Interviewer: The target is the phage gp6-like head-tail connector protein from Bacillales.

Target sequence: MSSLENVKLILDLFNCNETEEQLINLYLSRAANFVKNYCQIIDIPENLTSVIEDIAVIKYQLRGVEGIKSEGKGSLSESYIDSLPLDIIQQLDAHKDDRMVDIV

Starting binder: SPSPEEEREIKEAIAEIERLFEELIALIKKLLARAEREGSPPVELIRRRLMISKMMYQQFKESGGENASLEELEAYIKVLRESVERLKRANQ

Backbone model:
């Protein structure tokens, strides 16, 4: 199943319209770009696909809250990484460490 | 700084968010138990939803409400209520 379909099922969005699907795809793209930058990789390995989907779910759910913080009083998410649970960051850190192994 | 009335509304909003997270998690557990018996919807995706919701609740409890504005908390309540309503329908 595609990442779009997995996110739709995780969010219980069985009848989402095209606009909602495009929004989920935007969050998937943002999550993928974040992971690439954080882990310093070009291609997404299969073992990070579910992490990217989980990040997209979290960010999609918080989409209305994140817009509010731009007014200067919000504290629920100050940066992209601040809203992410520690378990997610630890999974990314573990992958990043594997890539940095000194075998050269 | 919030007024005393606004501070009371903030505390009420935080309590409502915690109640909604608890309701959400309970509904996901109910859906999971049914899916385990019936083989659908896909059990693995429901387990991921459950884990995500627990992680978000823990994050909220540790850092989410202490300095949040009332407007942020009300937006969070709206998001959680929509999720709860979808899960109630899924459990019907």
């Amino acid at each position: 199943m595609s990442s779009l379909e997995n996110v739709k099922l995780i969010l219980d969005l069985f009848n989402c319209n095209e606009t909602e699907e495009q929004l989920i795809n935007l969050y998937l793209s943002r999550a993928a770009n974040f992971v690439k930058n954080y882990c310093q990789i070009i291609d997404i390995p299969e073992n990070l696909t579910s992490v990217i989907e989980d990040i997209a779910v979290i960010k999609y759910q918080l989409r209305g809250v994140e817009g509010i913080k731009s007014e200067g009083k919000g504290s629920l998410s100050e940066s992209y990484i601040d809203s992410l649970p520690l378990d997610i960051i630890q999974q990314l850190d573990a992958h990043k460490d594997d890539r940095m192994v000194d075998i050269v | 700084s919030p007024s005393p009335e606004e501070e009371r509304e903030i505390k009420e909003a935080i309590a409502e968010i915690e109640r909604l997270f608890e309701e959400l998690i309970a509904l996901i557990k109910k859906l999971l138990a049914r899916a385990e018996r019936e083989g659908s919807p896909p059990v693995e995706l429901i387990r991921r939803r459950l884990m995500i919701s627990k992680m978000m609740y823990q994050q909220f409890k540790e850092s989410g409400g202490e300095n949040a504005s009332l407007e942020e908390l009300e937006a969070y309540i709206k998001v959680l209520r929509e999720s709860v309503e979808r899960l109630k329908r899924a459990n019907q």

Every structure and outcome here is computed, so effects on binding are plausible estimates rather than measurements.

What happens to the binder with methionine in place of Arg48 and arginine in place of Ala75?

Designer: It is far inferior by the score. Arg48, on helix 2, loses the charge that pairs with target Glu53 and Asp54, while Ala75, on helix 3, becomes bulky beside target Val65. No reliable pose emerges, and either mutation could be responsible.

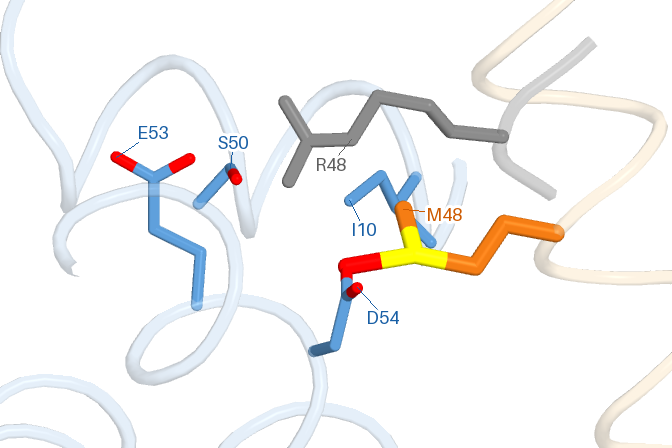
Methionine (orange) in place of Arg48 (gray), with target Ser50, Glu53 and Asp54 (blue). Only one of the repeated predictions is pictured each time, with dashes for its possible hydrogen bonds; the discussion ignores those that don't recur across predictions.

Interviewer: And tryptophan in place of Ile52, alanine in place of Gly64 and histidine in place of Leu87?

Designer: Predicted binding diminishes sharply. Ile52, on helix 2, sits against target Asp54, Val57 and Ile58. Tryptophan hydrogen-bonds to that aspartate but leaves the valine, and binder Met55 loses target Ile88. Crowding is possible, though this trial doesn't isolate it.

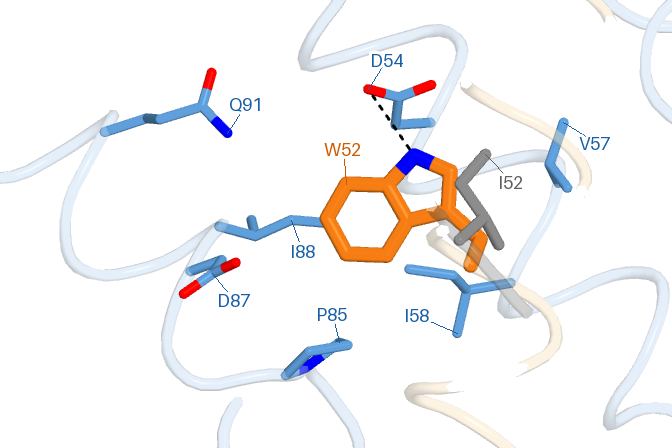
Tryptophan in place of Ile52, with target Asp54, Val57, Ile58 and Ile88.

Interviewer: Serine in place of Met56?

Designer: That is expected to reduce affinity. Methionine reaches from helix 2 to target Ile58, Gln61 and Leu62. Serine keeps none of these contacts, probably being too short and polar.

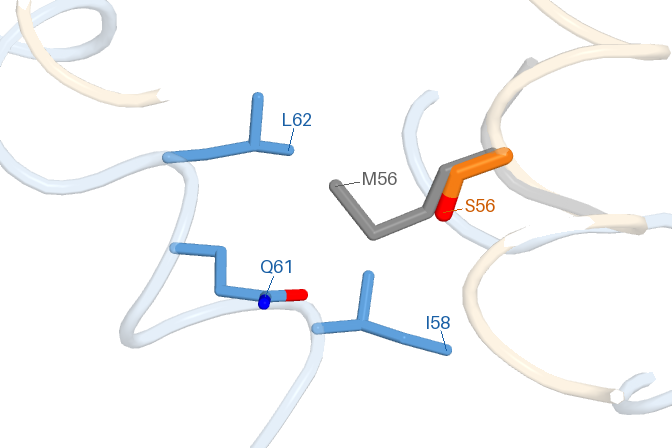
Serine in place of Met56, with target Ile58, Gln61 and Leu62.

Interviewer: Aspartate in place of Glu71, with lysine in place of Arg86?

Designer: The prediction is neutral. Both helix 3 positions retain their charges. The shorter aspartate only grazes target Ile68, and lysine stays marginal near target Asp12 and Leu13.

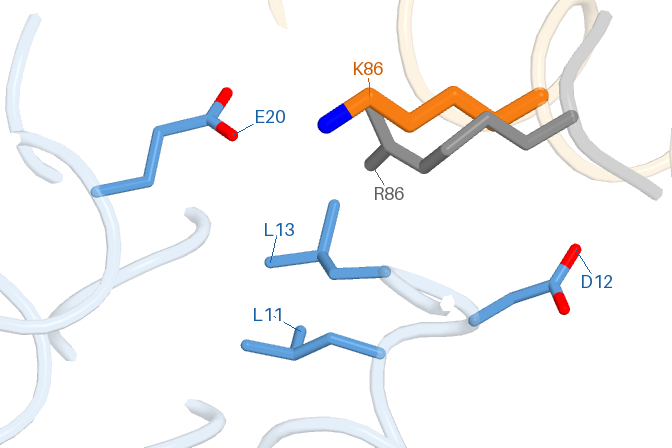
Lysine in place of Arg86, with target Asp12 and Leu13.

Interviewer: What about lysine in place of Arg48 and tryptophan in place of Ile52?

Designer: The pair is predicted to be strongly deleterious, with no dependable pose. Lysine stays positive but may not span target Glu53 and Asp54 as arginine does, and tryptophan may be too bulky.

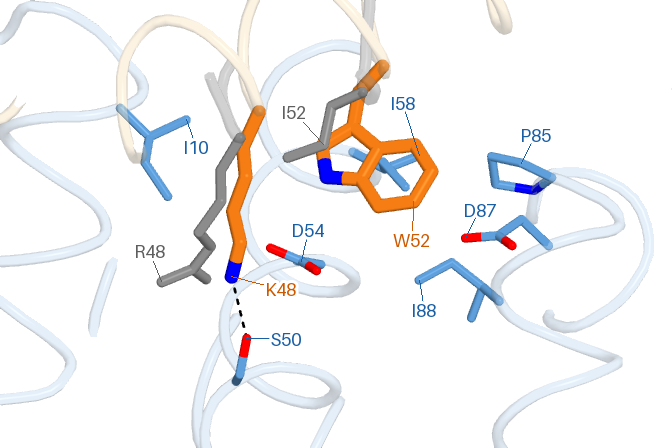
Lysine in place of Arg48 and tryptophan in place of Ile52, with target Ser50, Asp54 and Ile58.

Interviewer: Arginine in place of Leu31?

Designer: It is predicted to boost binding and replaces the starting binder as the incumbent, the design carried forward. Leucine makes no lasting contact from helix 1, whereas the longer, positive arginine forms a salt bridge with target Asp12.

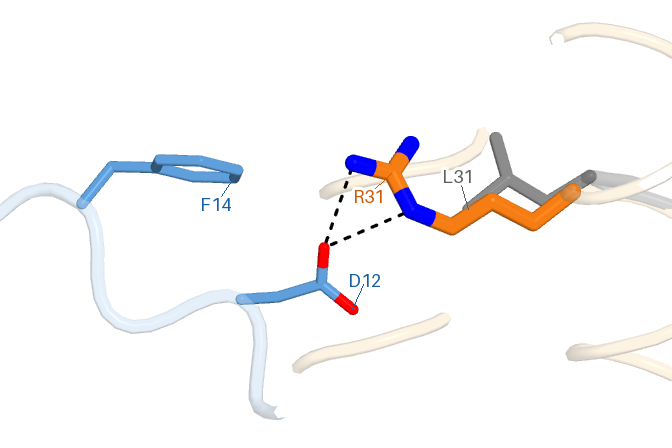
Arginine in place of Leu31, with target Asp12 and Phe14.

Interviewer: Glycine in place of Asn67?

Designer: Expected affinity hardly changes, so the incumbent stays. This loop asparagine has no stable target partner, and glycine merely brushes target Lys73, Gly74 and Ser75.

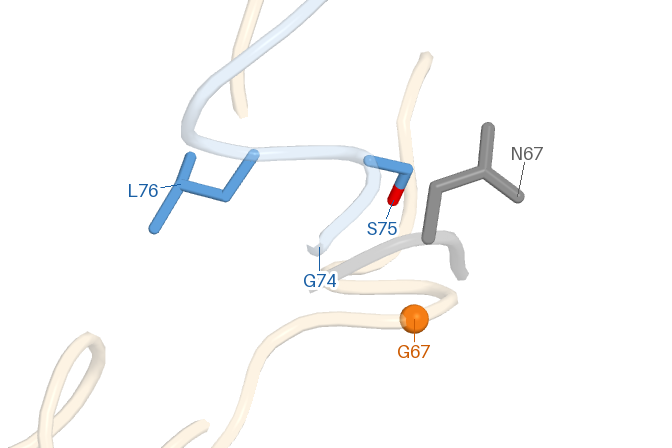
Glycine in place of Asn67, with target Gly74 and Ser75.

Interviewer: Leucine in place of Met56, with glutamine in place of both Glu72 and Leu87?

Designer: That is inferior by the score. Branched leucine only skims target Ile58 and Leu62, where methionine rests. The glutamines engage target Ile68 and Asp12, but binder Arg31 loses its packing against that aspartate. Looser contact at position 56 may contribute, as with serine.

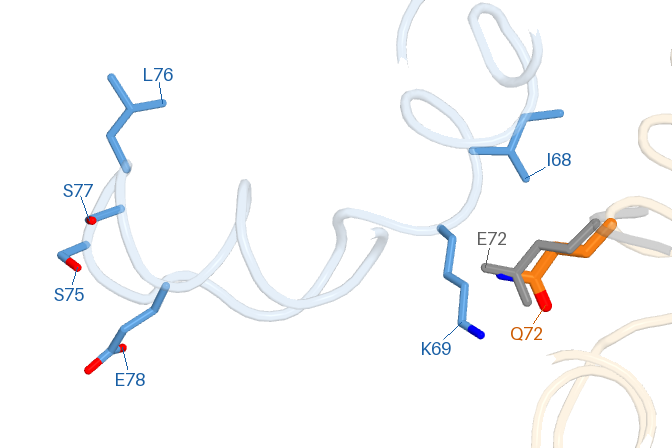
Glutamine in place of Glu72, with target Ile68 and Lys69.

Interviewer: Tyrosine in place of Met55, threonine in place of Gly64 and tryptophan in place of Asn67?

Designer: Together they are predicted to be neutral. Tyrosine trades contacts with target Asp87 and Ile88 for hydrogen bonds to the backbone of target Tyr80, Ser83 and Leu84. Threonine reaches target Leu76 and tryptophan target Lys73, so added contacts need not bring a gain.

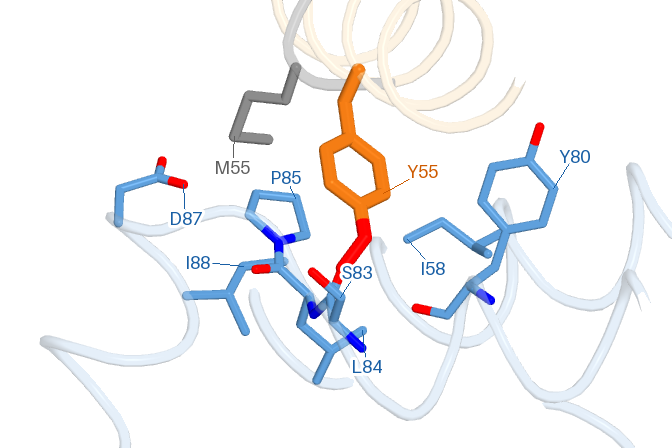
Tyrosine in place of Met55, with target Tyr80, Ser83, Leu84 and Pro85.

Interviewer: Phenylalanine in place of Leu45 and isoleucine in place of Ala68?

Designer: This is expected to enhance affinity, and both join the incumbent. Phenylalanine meets target Asn6, Leu9 and Ile10 as leucine does, perhaps covering them more fully. The loop isoleucine has no consistent contact, but nearby binder Glu71 and Glu72 gain target Ile68 and Lys69. Either mutation could matter.

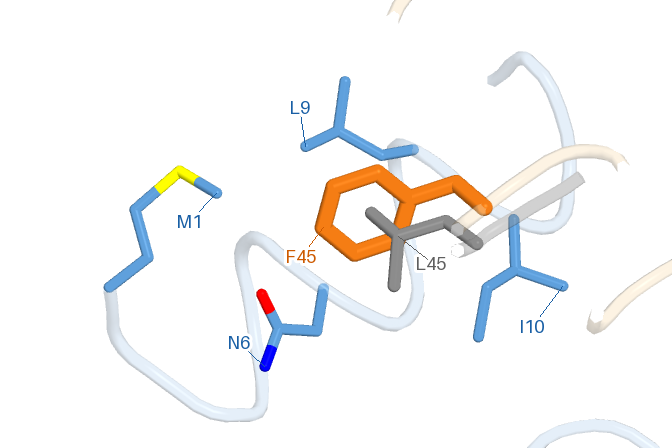
Phenylalanine in place of Leu45, with target Asn6, Leu9 and Ile10.

Interviewer: Arginine in place of Phe45, aspartate in place of Glu71 and methionine in place of Tyr76?

Designer: Binding is predicted to diminish. Arginine loses target Asn6 and puts charge against hydrophobic target Leu9 and Ile10, a plausible mismatch. Methionine also exchanges target Val65 for Leu76, while aspartate keeps target Ile68.

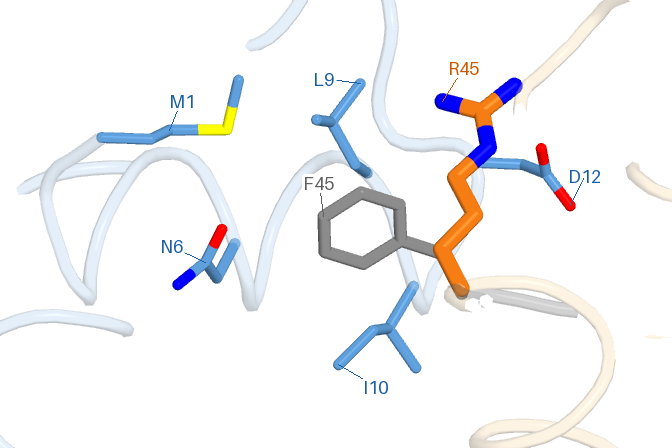
Arginine in place of Phe45, with target Asn6, Leu9 and Ile10.

Interviewer: Tyrosine in place of Ile52, phenylalanine in place of Met55 and isoleucine in place of Glu72?

Designer: Expected affinity falls steeply. Tyrosine, like tryptophan, hydrogen-bonds to target Asp54 but abandons Val57. Phenylalanine loses target Asp87 and Ile88, and isoleucine loses target Lys69. The binder shifts, suggesting that the rings disturb how helix 2 sits.

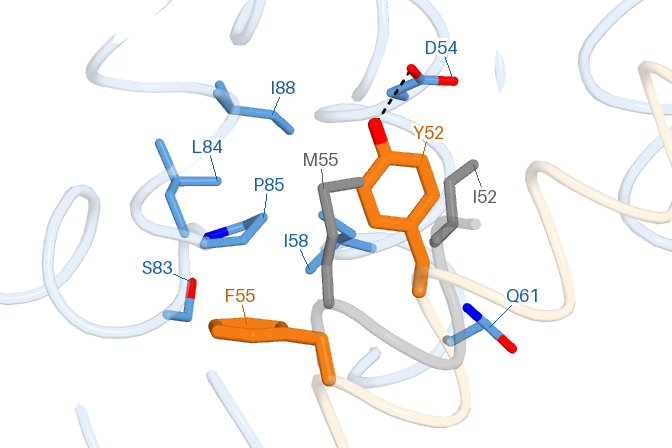
Tyrosine in place of Ile52 and phenylalanine in place of Met55, with target Asp54, Ile58 and Pro85.

Interviewer: Phenylalanine in place of Arg49, alanine in place of Ile68 and leucine in place of Tyr76?

Designer: By the score, it roughly ties the incumbent and is set aside. Phenylalanine keeps packing against target Ile10 and Leu11 and adds Gln61, but forfeits arginine's salt bridge to target Asp12. Leucine moves from target Leu62 and Val65 to Leu76, which alanine grazes. Gains and losses may cancel.

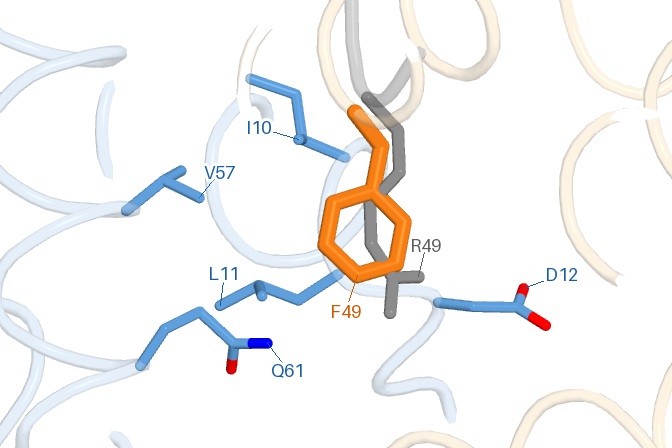
Phenylalanine in place of Arg49, with target Ile10, Leu11, Asp12 and Gln61.

Interviewer: Lysine in place of Arg49 and arginine in place of Ile52?

Designer: They are predicted to be deleterious. Lysine retains the bridge to target Asp12 but loses Leu11. Arginine pairs with target Asp54 and Asp87, yet the pose moves and binder Met55 leaves target Pro85 and Ile88. New salt bridges apparently don't repay the lost packing.

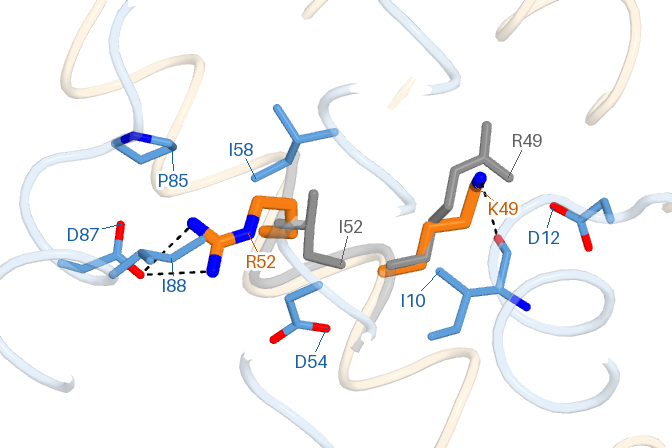
Lysine in place of Arg49 and arginine in place of Ile52, with target Asp12, Asp54 and Asp87.

Interviewer: Arginine in place of Asn67?

Designer: Predicted binding is essentially unchanged. Asparagine scarcely reaches target Ser77 and Glu78, and arginine finds no lasting partner, so little seems to depend on this side chain.

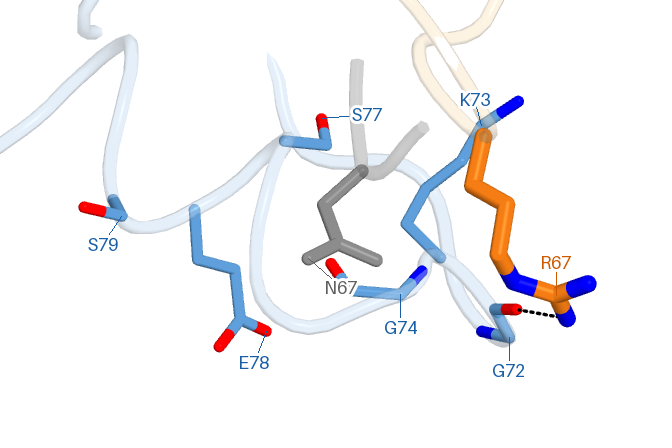
Arginine in place of Asn67, with target Ser77 and Glu78.

Interviewer: Threonine in place of Glu71 and isoleucine in place of Tyr76?

Designer: The expected effect is neutral. Threonine keeps target Ile68, suggesting that charge is unnecessary there. Isoleucine retains target Val65 and swaps Leu62 for Tyr80 and Ile81, preserving hydrophobic contact.

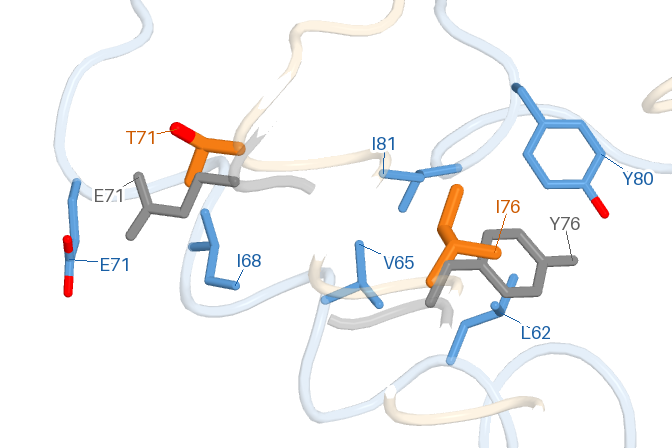
Threonine in place of Glu71 and isoleucine in place of Tyr76, with target Val65, Ile68, Tyr80 and Ile81.

Interviewer: Leucine in place of both Arg48 and Arg49, with lysine in place of Arg86?

Designer: That is expected to reduce affinity greatly, and no trustworthy pose results. Leucines cannot reproduce the arginines' salt bridges to target Glu53, Asp54 and Asp12. Since other trials tolerate an uncharged position 49 and lysine at 86, losing Arg48 is the likeliest cause.

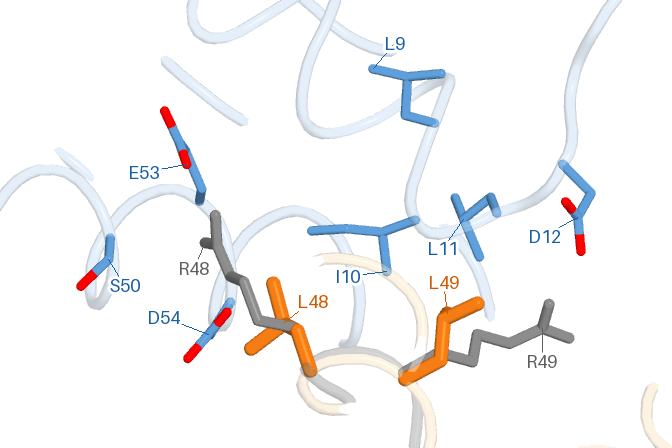
Leucine in place of Arg48 and Arg49, laid onto the incumbent's pose, with target Asp12, Glu53 and Asp54.

Interviewer: Phenylalanine in place of Arg49, glutamine in place of Glu72 and leucine in place of Val79?

Designer: The combination is predicted to be beneficial and becomes the incumbent. Phenylalanine gives up arginine's polar bonds but keeps target Ile10 and Leu11. Glutamine trades target Lys69 for Val65 and hydrogen-bonds to the backbone of target Ile68. Leucine settles against target Leu62 and Arg63, whereas valine hardly reaches the target. Helix 3 may fit more closely, though no mutation is isolated.

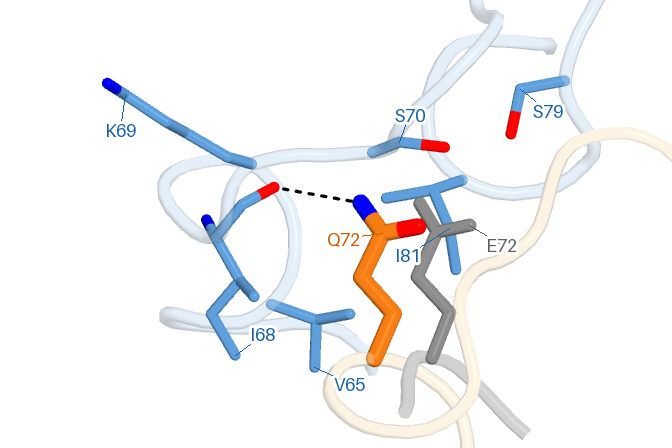
Glutamine in place of Glu72, with target Val65, Ile68 and Lys69.

Interviewer: Which design is best overall?

Designer: This incumbent, far superior to the start by the score, with a confidently predicted interface. It carries Arg31, Phe45, Phe49, Ile68, Gln72 and Leu79.

Final binder: SPSPEEEREIKEAIAEIERLFEELIALIKKRLARAEREGSPPVEFIRRFLMISKMMYQQFKESGGENISLEQLEAYIKLLRESVERLKRANQ

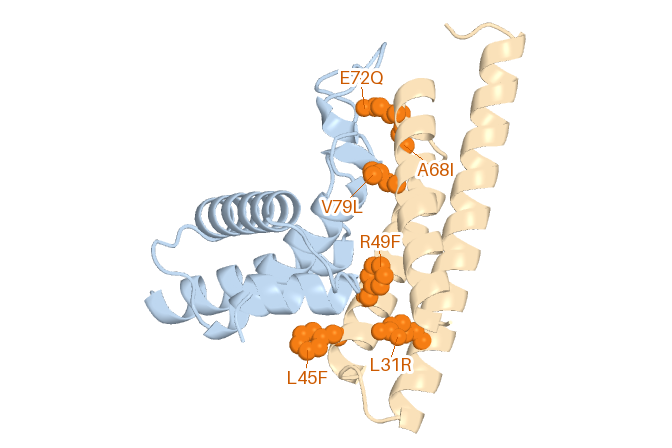
The final complex, with the target pale blue, the binder pale orange and side chains differing from the start as orange spheres.

Interviewer: What does this target want from a binder?

Designer: The predictions favor an interface centered on helix 2, with Arg48 facing target Glu53 and Asp54. Around it they favor hydrophobic side chains: Phe45 over target Leu9 and Ile10, compact Ile52 against target Val57 and Ile58, and long, flexible Met56 reaching target Leu62. Arg31 adds a positive partner for target Asp12, while Gln72 and Leu79 plausibly help seat helix 3. Binder positions 49, 67, 71 and 76 look more tolerant. The predictions argue against shortening Met56 and, from combined mutations, against replacing Arg48, putting charge at 45, or placing large rings or arginine at 52.